The target is a bacterial NAD(P)-dependent oxidoreductase: MNILLFGATGPTGLQVAKQSLERGHTVRAFVRDPGRLTTRDDRLRVVAGDTTRDAGAIAEAVRGQDAVVSALGRHLTLKSDRLIERSLRLIVPAMERAGVRRLVLLSAFGVGASGRDAPLLQRLMQRLLLRDIFADKLVGESLVRQSGLDWSLVYPVMLTDGPLTRQYRAGERLELHGLPKISRADVAHFIVHELEQGAYVRKTAVLSD

The starting design is a 66-residue minibinder: DDEEIKIFLMILKDINKLRETHPDFTIKDVLKLLESEEMKKEYKKNPKFKKVVDFMLLFLKSFELT

The predicted pose of the binder on its target:
């Protein structure tokens, strides 16, 4: 399938690009700095642009795609600069206008009644240090949920740089204990598999080891 | 553990003081603070301090740009 990927230069996004190509998909990577994407493949096309400003370039990149994956995230900041909101306000309408309905949005397991065994320290970190980052993600998710798109929201627990194991759990709700983790490679495996299977259309998928 | 929460809140106070005086303060600066030699001296004195710092490092690194 033809996949438009946002966030391909990030560690999770890079795994999505790599694994999509390995499975025979065609990837169009929309990136701010093409020089940061070192992956080379005949089925990989790189488009330069700013997801918060370049509505025309986004619209052009969306045309003819089967699906869109967003792995956008903030780099090394406690301030969101409303990246997710601003980007999705351009991406979602571009998809709707082009008739490209399939969206897989990488988000994060948010603050909620997730497992009573989740460490209190983790909840404090989210509320007291990462409030702005989480608020932006919540606004972006709202825009997607309110759209007419065939969206999936991906909620990984604490991300690590561990290997691809293919041994992880997925569900709309998971029972979580201790310090649940999942590798970025396994999150990417789920995303690519979900594009092929469509098991979580208009659903939220919590991912954990 | 009440001691771990007290340690966390103490570290958070230091982070917030730096944020108030440095508006460009980022996650990278928080990581540098947590990995500093001053911090390493503190966690050699107290295993619970090390546990809190290690958790904060792991969690913050999970939210770096994807």
């Amino acid at each position: 399938m033809n996949i438009l990927l946002f966030g391909a230069t990030g560690p999770t996004g890079l795994q999505v690009a790599k694994q999509s190509l390995e499975r025979g998909h065609t990837v169009r990577a929309f990136v701010r700095d093409p020089g940061r994407l070192t992956t080379r493949d005949d089925r990989l096309r790189v488009v330069a642009g700013d997801t918060t400003r370049d509505a025309g370039a986004i619209a052009e990149a969306v045309r003819g795609q089967d699906a869109v994956v967003s792995a956008l995230g903030r780099h090394l900041t406690l301030k969101s600069d409303r990246l997710i909101e601003r980007s999705l306000r351009l991406i979602v309408p571009a998809m709707e206008r082009a008739g490209v309905r399939r969206l897989v949005l990488l988000s994060a397991f948010g603050v909620g009644a997730s497992g009573r065994d989740a460490p209190l320290l983790q909840r404090l970190m989210q509320r007291l240090l990462l409030r702005d980052i989480f608020a932006d993600k919540l606004v972006g998710e709202s825009l997607v949920r309110q759209s007419g798109l065939d969206w999936s929201l991906v909620y990984p627990v604490m991300l690590t740089d561990g290997p691809l194991t293919r041994q992880y759990r997925a569900g709309e709700r998971l029972e979580l204990h201790g310090l649940p983790k999942i590798s970025r490679a396994d999150v990417a495996h789920f995303i690519v598999h979900e594009l092929e299977q469509g098991a979580y259309v208009r659903k939220t998928a919590v991912l954990s080891d | 553990d009440d001691e771990e929460i007290k340690i966390f809140l103490m570290i958070l106070k230091d982070i917030n003081k730096l944020r108030e005086t440095h508006p460009d303060f980022t996650i990278k600066d928080v990581l540098k603070l947590l990995e500093s030699e001053e911090m390493k001296k503190e966690y050699k004195k107290n295993p619970k301090f090390k546990k809190v710092v290690d958790f904060m490092l792991l969690f913050l690194k999970s939210f770096e740009l994807t």

The site centers on a greasy helical stretch of the target, including L121, L124, M125 and L128 to L130, with M158 and L179 nearby. Binder helices 1 and 4 cover this surface, while binder residues 25 to 28 meet the target loop at L76 to L78. All structures and effects on binding described here are computed, not measured.

The first mutant carries L65G, at the end of helix 4. Compared with the starting design, it ranks higher for predicted binding. The leucine only grazes target G10, P11, R74 and H75, and glycine also makes little contact, but binder F63 gains a backbone hydrogen bond with target L76. Shedding bulk may let the helix end settle against the loop. This mutant becomes the incumbent, the design on which further mutations are made.

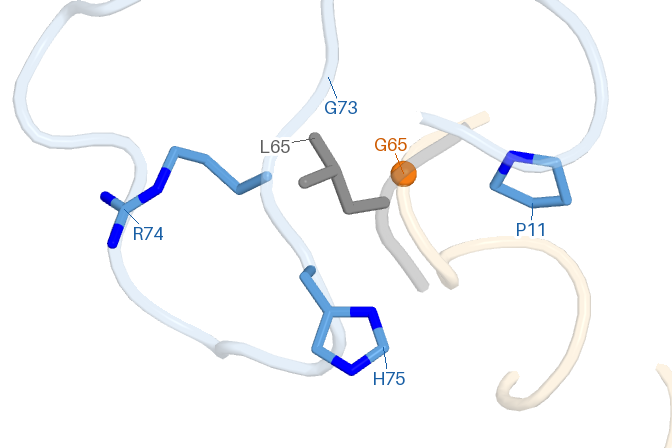
L65G near target P11, G73, R74 and H75, with the old side chain gray, the new residue orange and the target blue. These views use one predicted model apiece and draw its polar contacts as dashes; the text counts only contacts that most of the models share.

Next comes M56F, in helix 4: predicted binding worsens sharply. The methionine rests on target M125, whereas the mutant cannot be placed reliably on the target. A rigid ring may not fit where a flexible chain does.

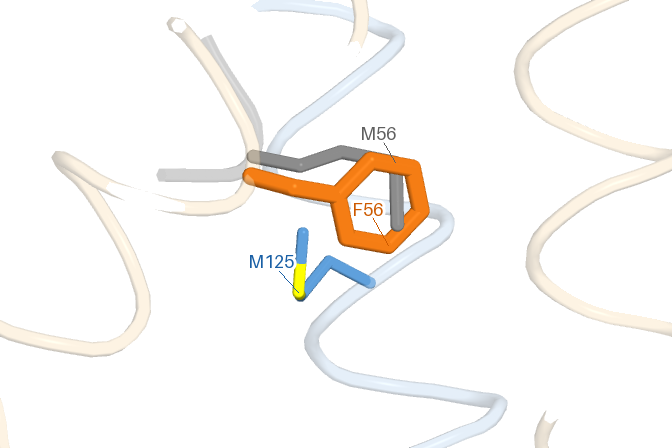
M56F beside target M125.

The F55L mutant is predicted to bind the target far worse. From helix 4, F55 spans target L121, Q122, M125, M158 and L179. Leucine misses Q122 and M125, and the backbone hydrogen bonds from binder I27 and F63 to target L76 disappear. Hydrophobicity alone seems insufficient without the ring's breadth.

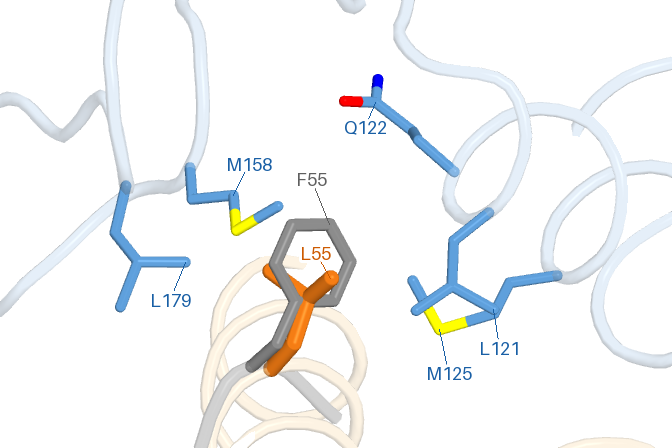
F55L among target L121, Q122, M125, M158 and L179.

Against the incumbent, M56V ranks far lower for predicted binding. Again no dependable pose emerges. Since both a larger ring and a shorter, branched chain fare badly, methionine's slender reach toward target M125 may be what matters.

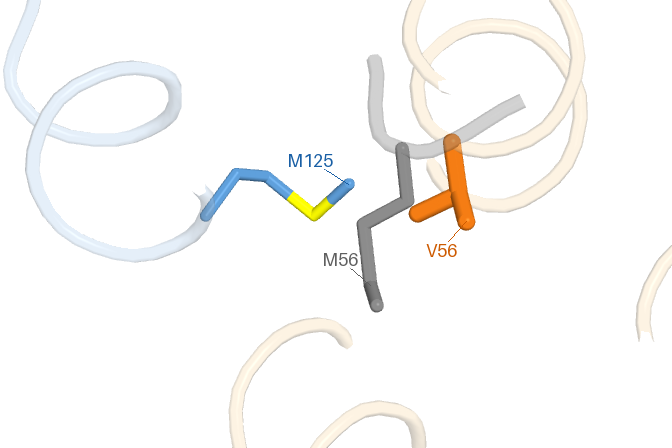
M56V beside target M125.

With F55H, E64Q and T66I together, modelled binding worsens. The more polar H55 loses target Q122 and M158, while Q64 still leans on target L76. At the binder's terminus, I66 picks up target L106 but retains only part of the hydrogen bonding to target T12. The backbone bonds to L76 also go. Poorer packing at position 55 is a plausible cause, though the mutations cannot be separated.

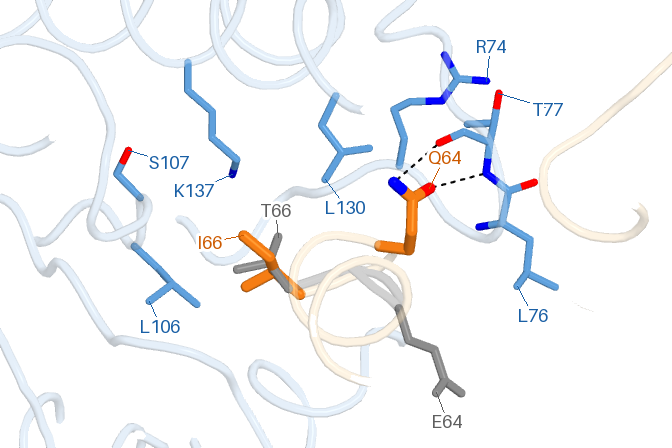
T66I and E64Q with target R74, L76, T77, L106, S107, L130 and K137.

The F63Y mutant is expected to bind less well. F63, late in helix 4, nestles against target L130, I133 and F134. Tyrosine trades I133 for target A108, and the backbone bonds to target L76 are lost. A new hydrogen bond from binder S62 to the backbone of target L159 apparently cannot offset putting a hydroxyl in this hydrophobic patch.

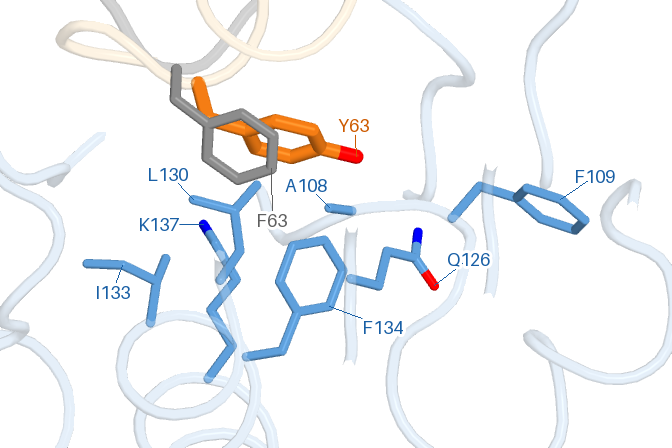
F63Y among target A108, F109, L130, I133 and F134.

Set against the incumbent, V52I ranks lower for computed binding. This helix 4 position goes from skimming target L121 to packing against it, yet binder I5 leaves target L124 and the backbone bonds to target L76 vanish. The extra carbon may nudge the binder out of place, so that a local gain costs contacts elsewhere.

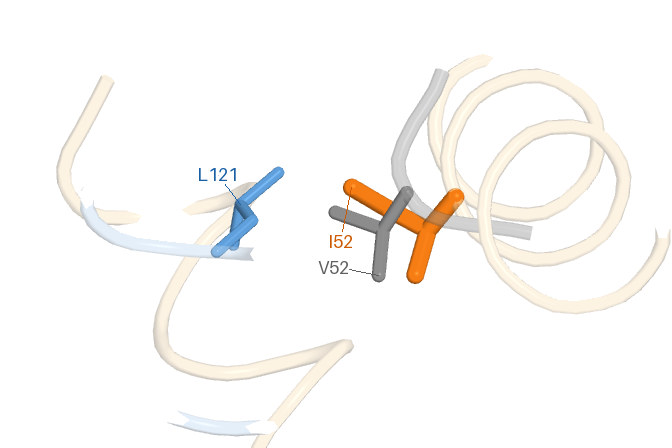
V52I beside target L121.

For F8L, in helix 1, predicted binding improves. Leucine keeps the ring's partners, target L121, L124 and M125. Along the same helix, L9 now reaches target L124, L12 reaches target M125, and N16 hydrogen-bonds to the backbone of target L128. The smaller side chain probably lets the helix seat better, although binder I5 loses L124 and binder I27 loses its bond to target L76. F8L joins L65G in the incumbent.

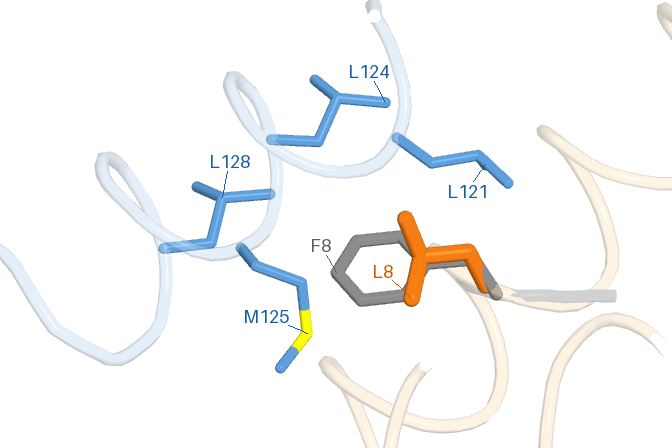
F8L against target L121, L124, M125 and L128.

The mutant combining E4V, I15Y and E64H is predicted to bind far worse. Beforehand, E4 and I15 in helix 1 merely brush target L121 and L129, respectively, and E64 lies on target L76. Afterward there is no trustworthy pose, so contacts cannot reveal which mutation is responsible.

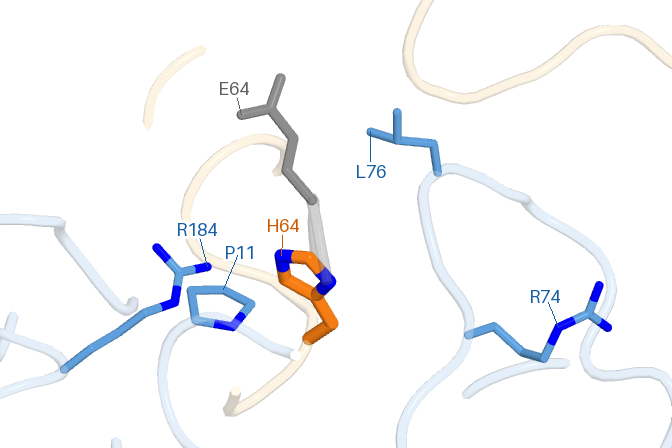
E64H, with the mutant laid onto the earlier design's pose, near target P11, R74, L76 and R184.

Benchmarked against the incumbent, a mutant with L58M, F59Y and T66N ranks about equally for predicted binding. In helix 4, M58 keeps the contact with target M158, while Y59 gains a hydrogen bond to target Q126 and loses target F134. N66 exchanges target T12 and L106 for G73. Gains and losses may cancel, and the incumbent stays.

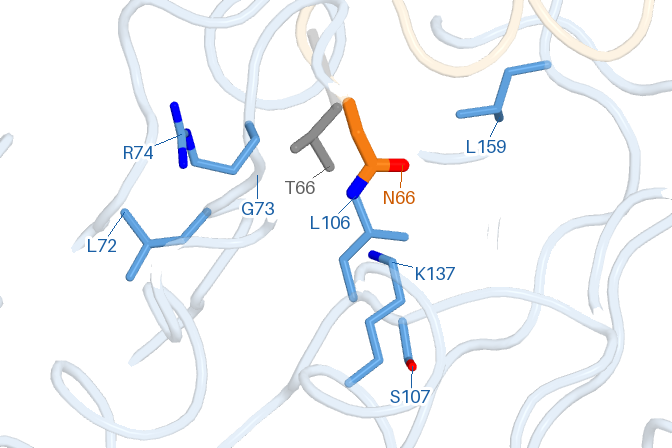
T66N among target L72, G73, R74, L106, S107, K137 and L159.

When L12I is introduced in helix 1, modelled binding worsens. Leucine touches target M125, L128 and L129, but its isomer misses L129, and binder L9 and L60 lose contacts too. Branching nearer the backbone likely shortens the side chain's reach and suits the helix less well.

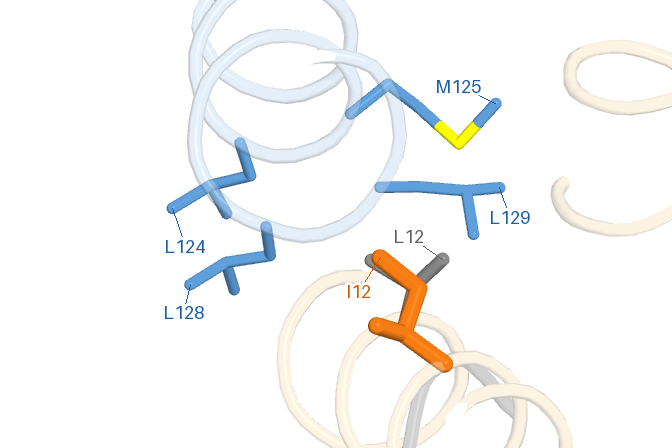
L12I against target L124, M125, L128 and L129.

The mutant with T66N alone is expected to bind about as well as the incumbent. Asparagine keeps target L106, adds target G73 and gives up part of the hydrogen bonding to target T12, while binder I27 regains its bond to target L76. The terminus seems to accept either small polar residue, and the mutation is not retained here.

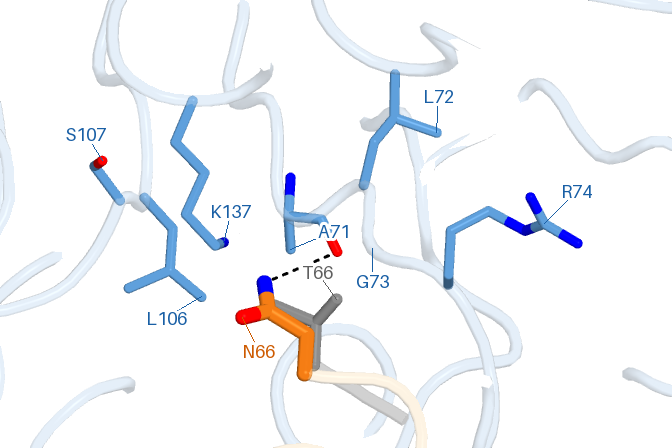
T66N among target A71, L72, G73, R74, L106, S107 and K137.

Relative to the incumbent, G65A ranks about the same for computed binding. Like glycine, alanine only lightly touches the target around P11, R74 and H75. There appears to be room for a methyl group but no reward for it, so glycine stays.

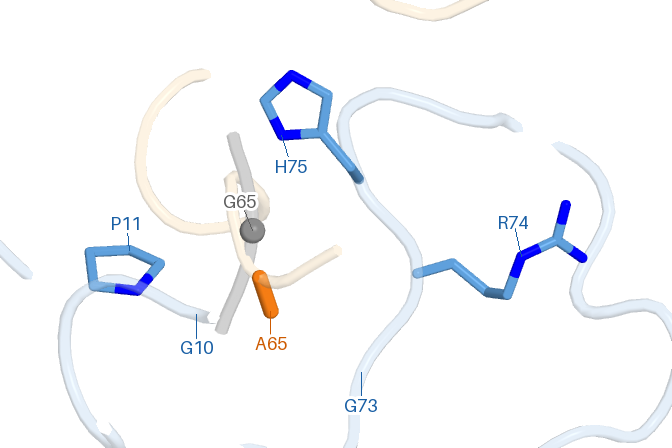
G65A near target G10, P11, G73, R74 and H75.

With L8F, L9F and F55G combined, predicted binding falls steeply. Both rings on helix 1 reach target L128, but binder N16 loses its hydrogen bond there. Glycine at 55 leaves only faint contact with target L121 and L179. Stripping that side chain, and perhaps loosening helix 4, probably matters given F55L, though this mutant also undoes F8L.

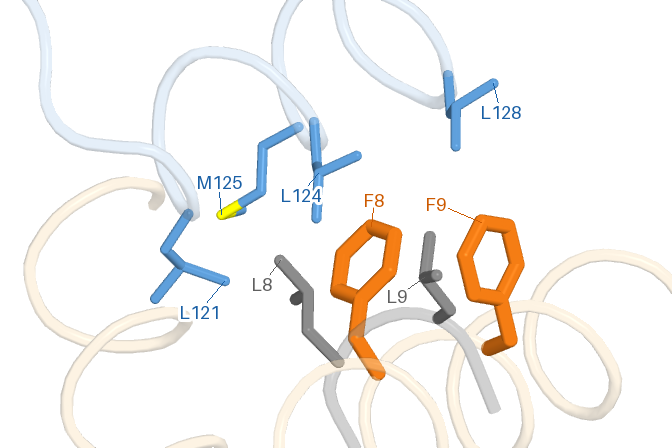
L8F and L9F against target L121, L124, M125 and L128.

The mutant carrying F25M, F59Y and T66N is predicted to bind the target better. In the binder loop before helix 2, F25 hardly reaches target L78, whereas M25 packs against it and forms a backbone hydrogen bond with it. Y59 again bonds to target Q126, and N66 leaves target T12 and L106 to touch G73 and bond to the backbone of L72. F59Y and T66N made little difference alongside L58M, which points toward F25M, but it is never tested alone. All three are kept.

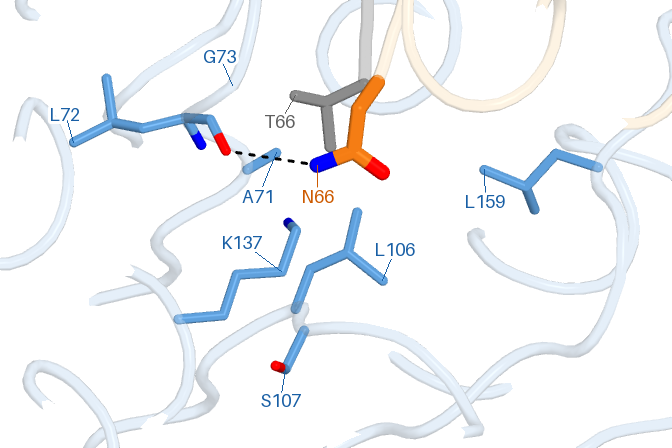
T66N among target A71, L72, G73, L106, S107, K137 and L159.

The best design overall thus carries F8L, F25M, F59Y, L65G and T66N. Its interface is confidently modelled, and it ranks far above the start for predicted binding: DDEEIKILLMILKDINKLRETHPDMTIKDVLKLLESEEMKKEYKKNPKFKKVVDFMLLYLKSFEGN

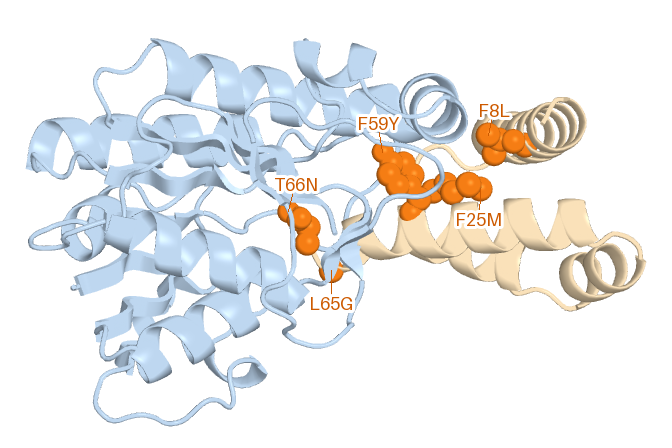
The final complex, with the target pale blue, the binder pale orange and side chains that differ from the start as orange spheres.

Against this target, the predictions favor a closely fitted hydrophobic face on helix 4: a broad phenylalanine at 55, a flexible methionine at 56 over target M125, and phenylalanine rather than tyrosine at 63 against target L130 and F134. Position 59 accommodates either ring, with tyrosine able to bond to target Q126. On helix 1, they favor leucines at 8 and 12, covering the target from L121 to L129. At the edges, they favor glycine or alanine at 65, accept threonine or asparagine at 66 and, at least alongside Y59 and N66, prefer methionine at 25 against target L78. They argue against shrinking residue 55, placing a ring or valine at 56, isoleucine at 12 or 52, and a bulky side chain at 65.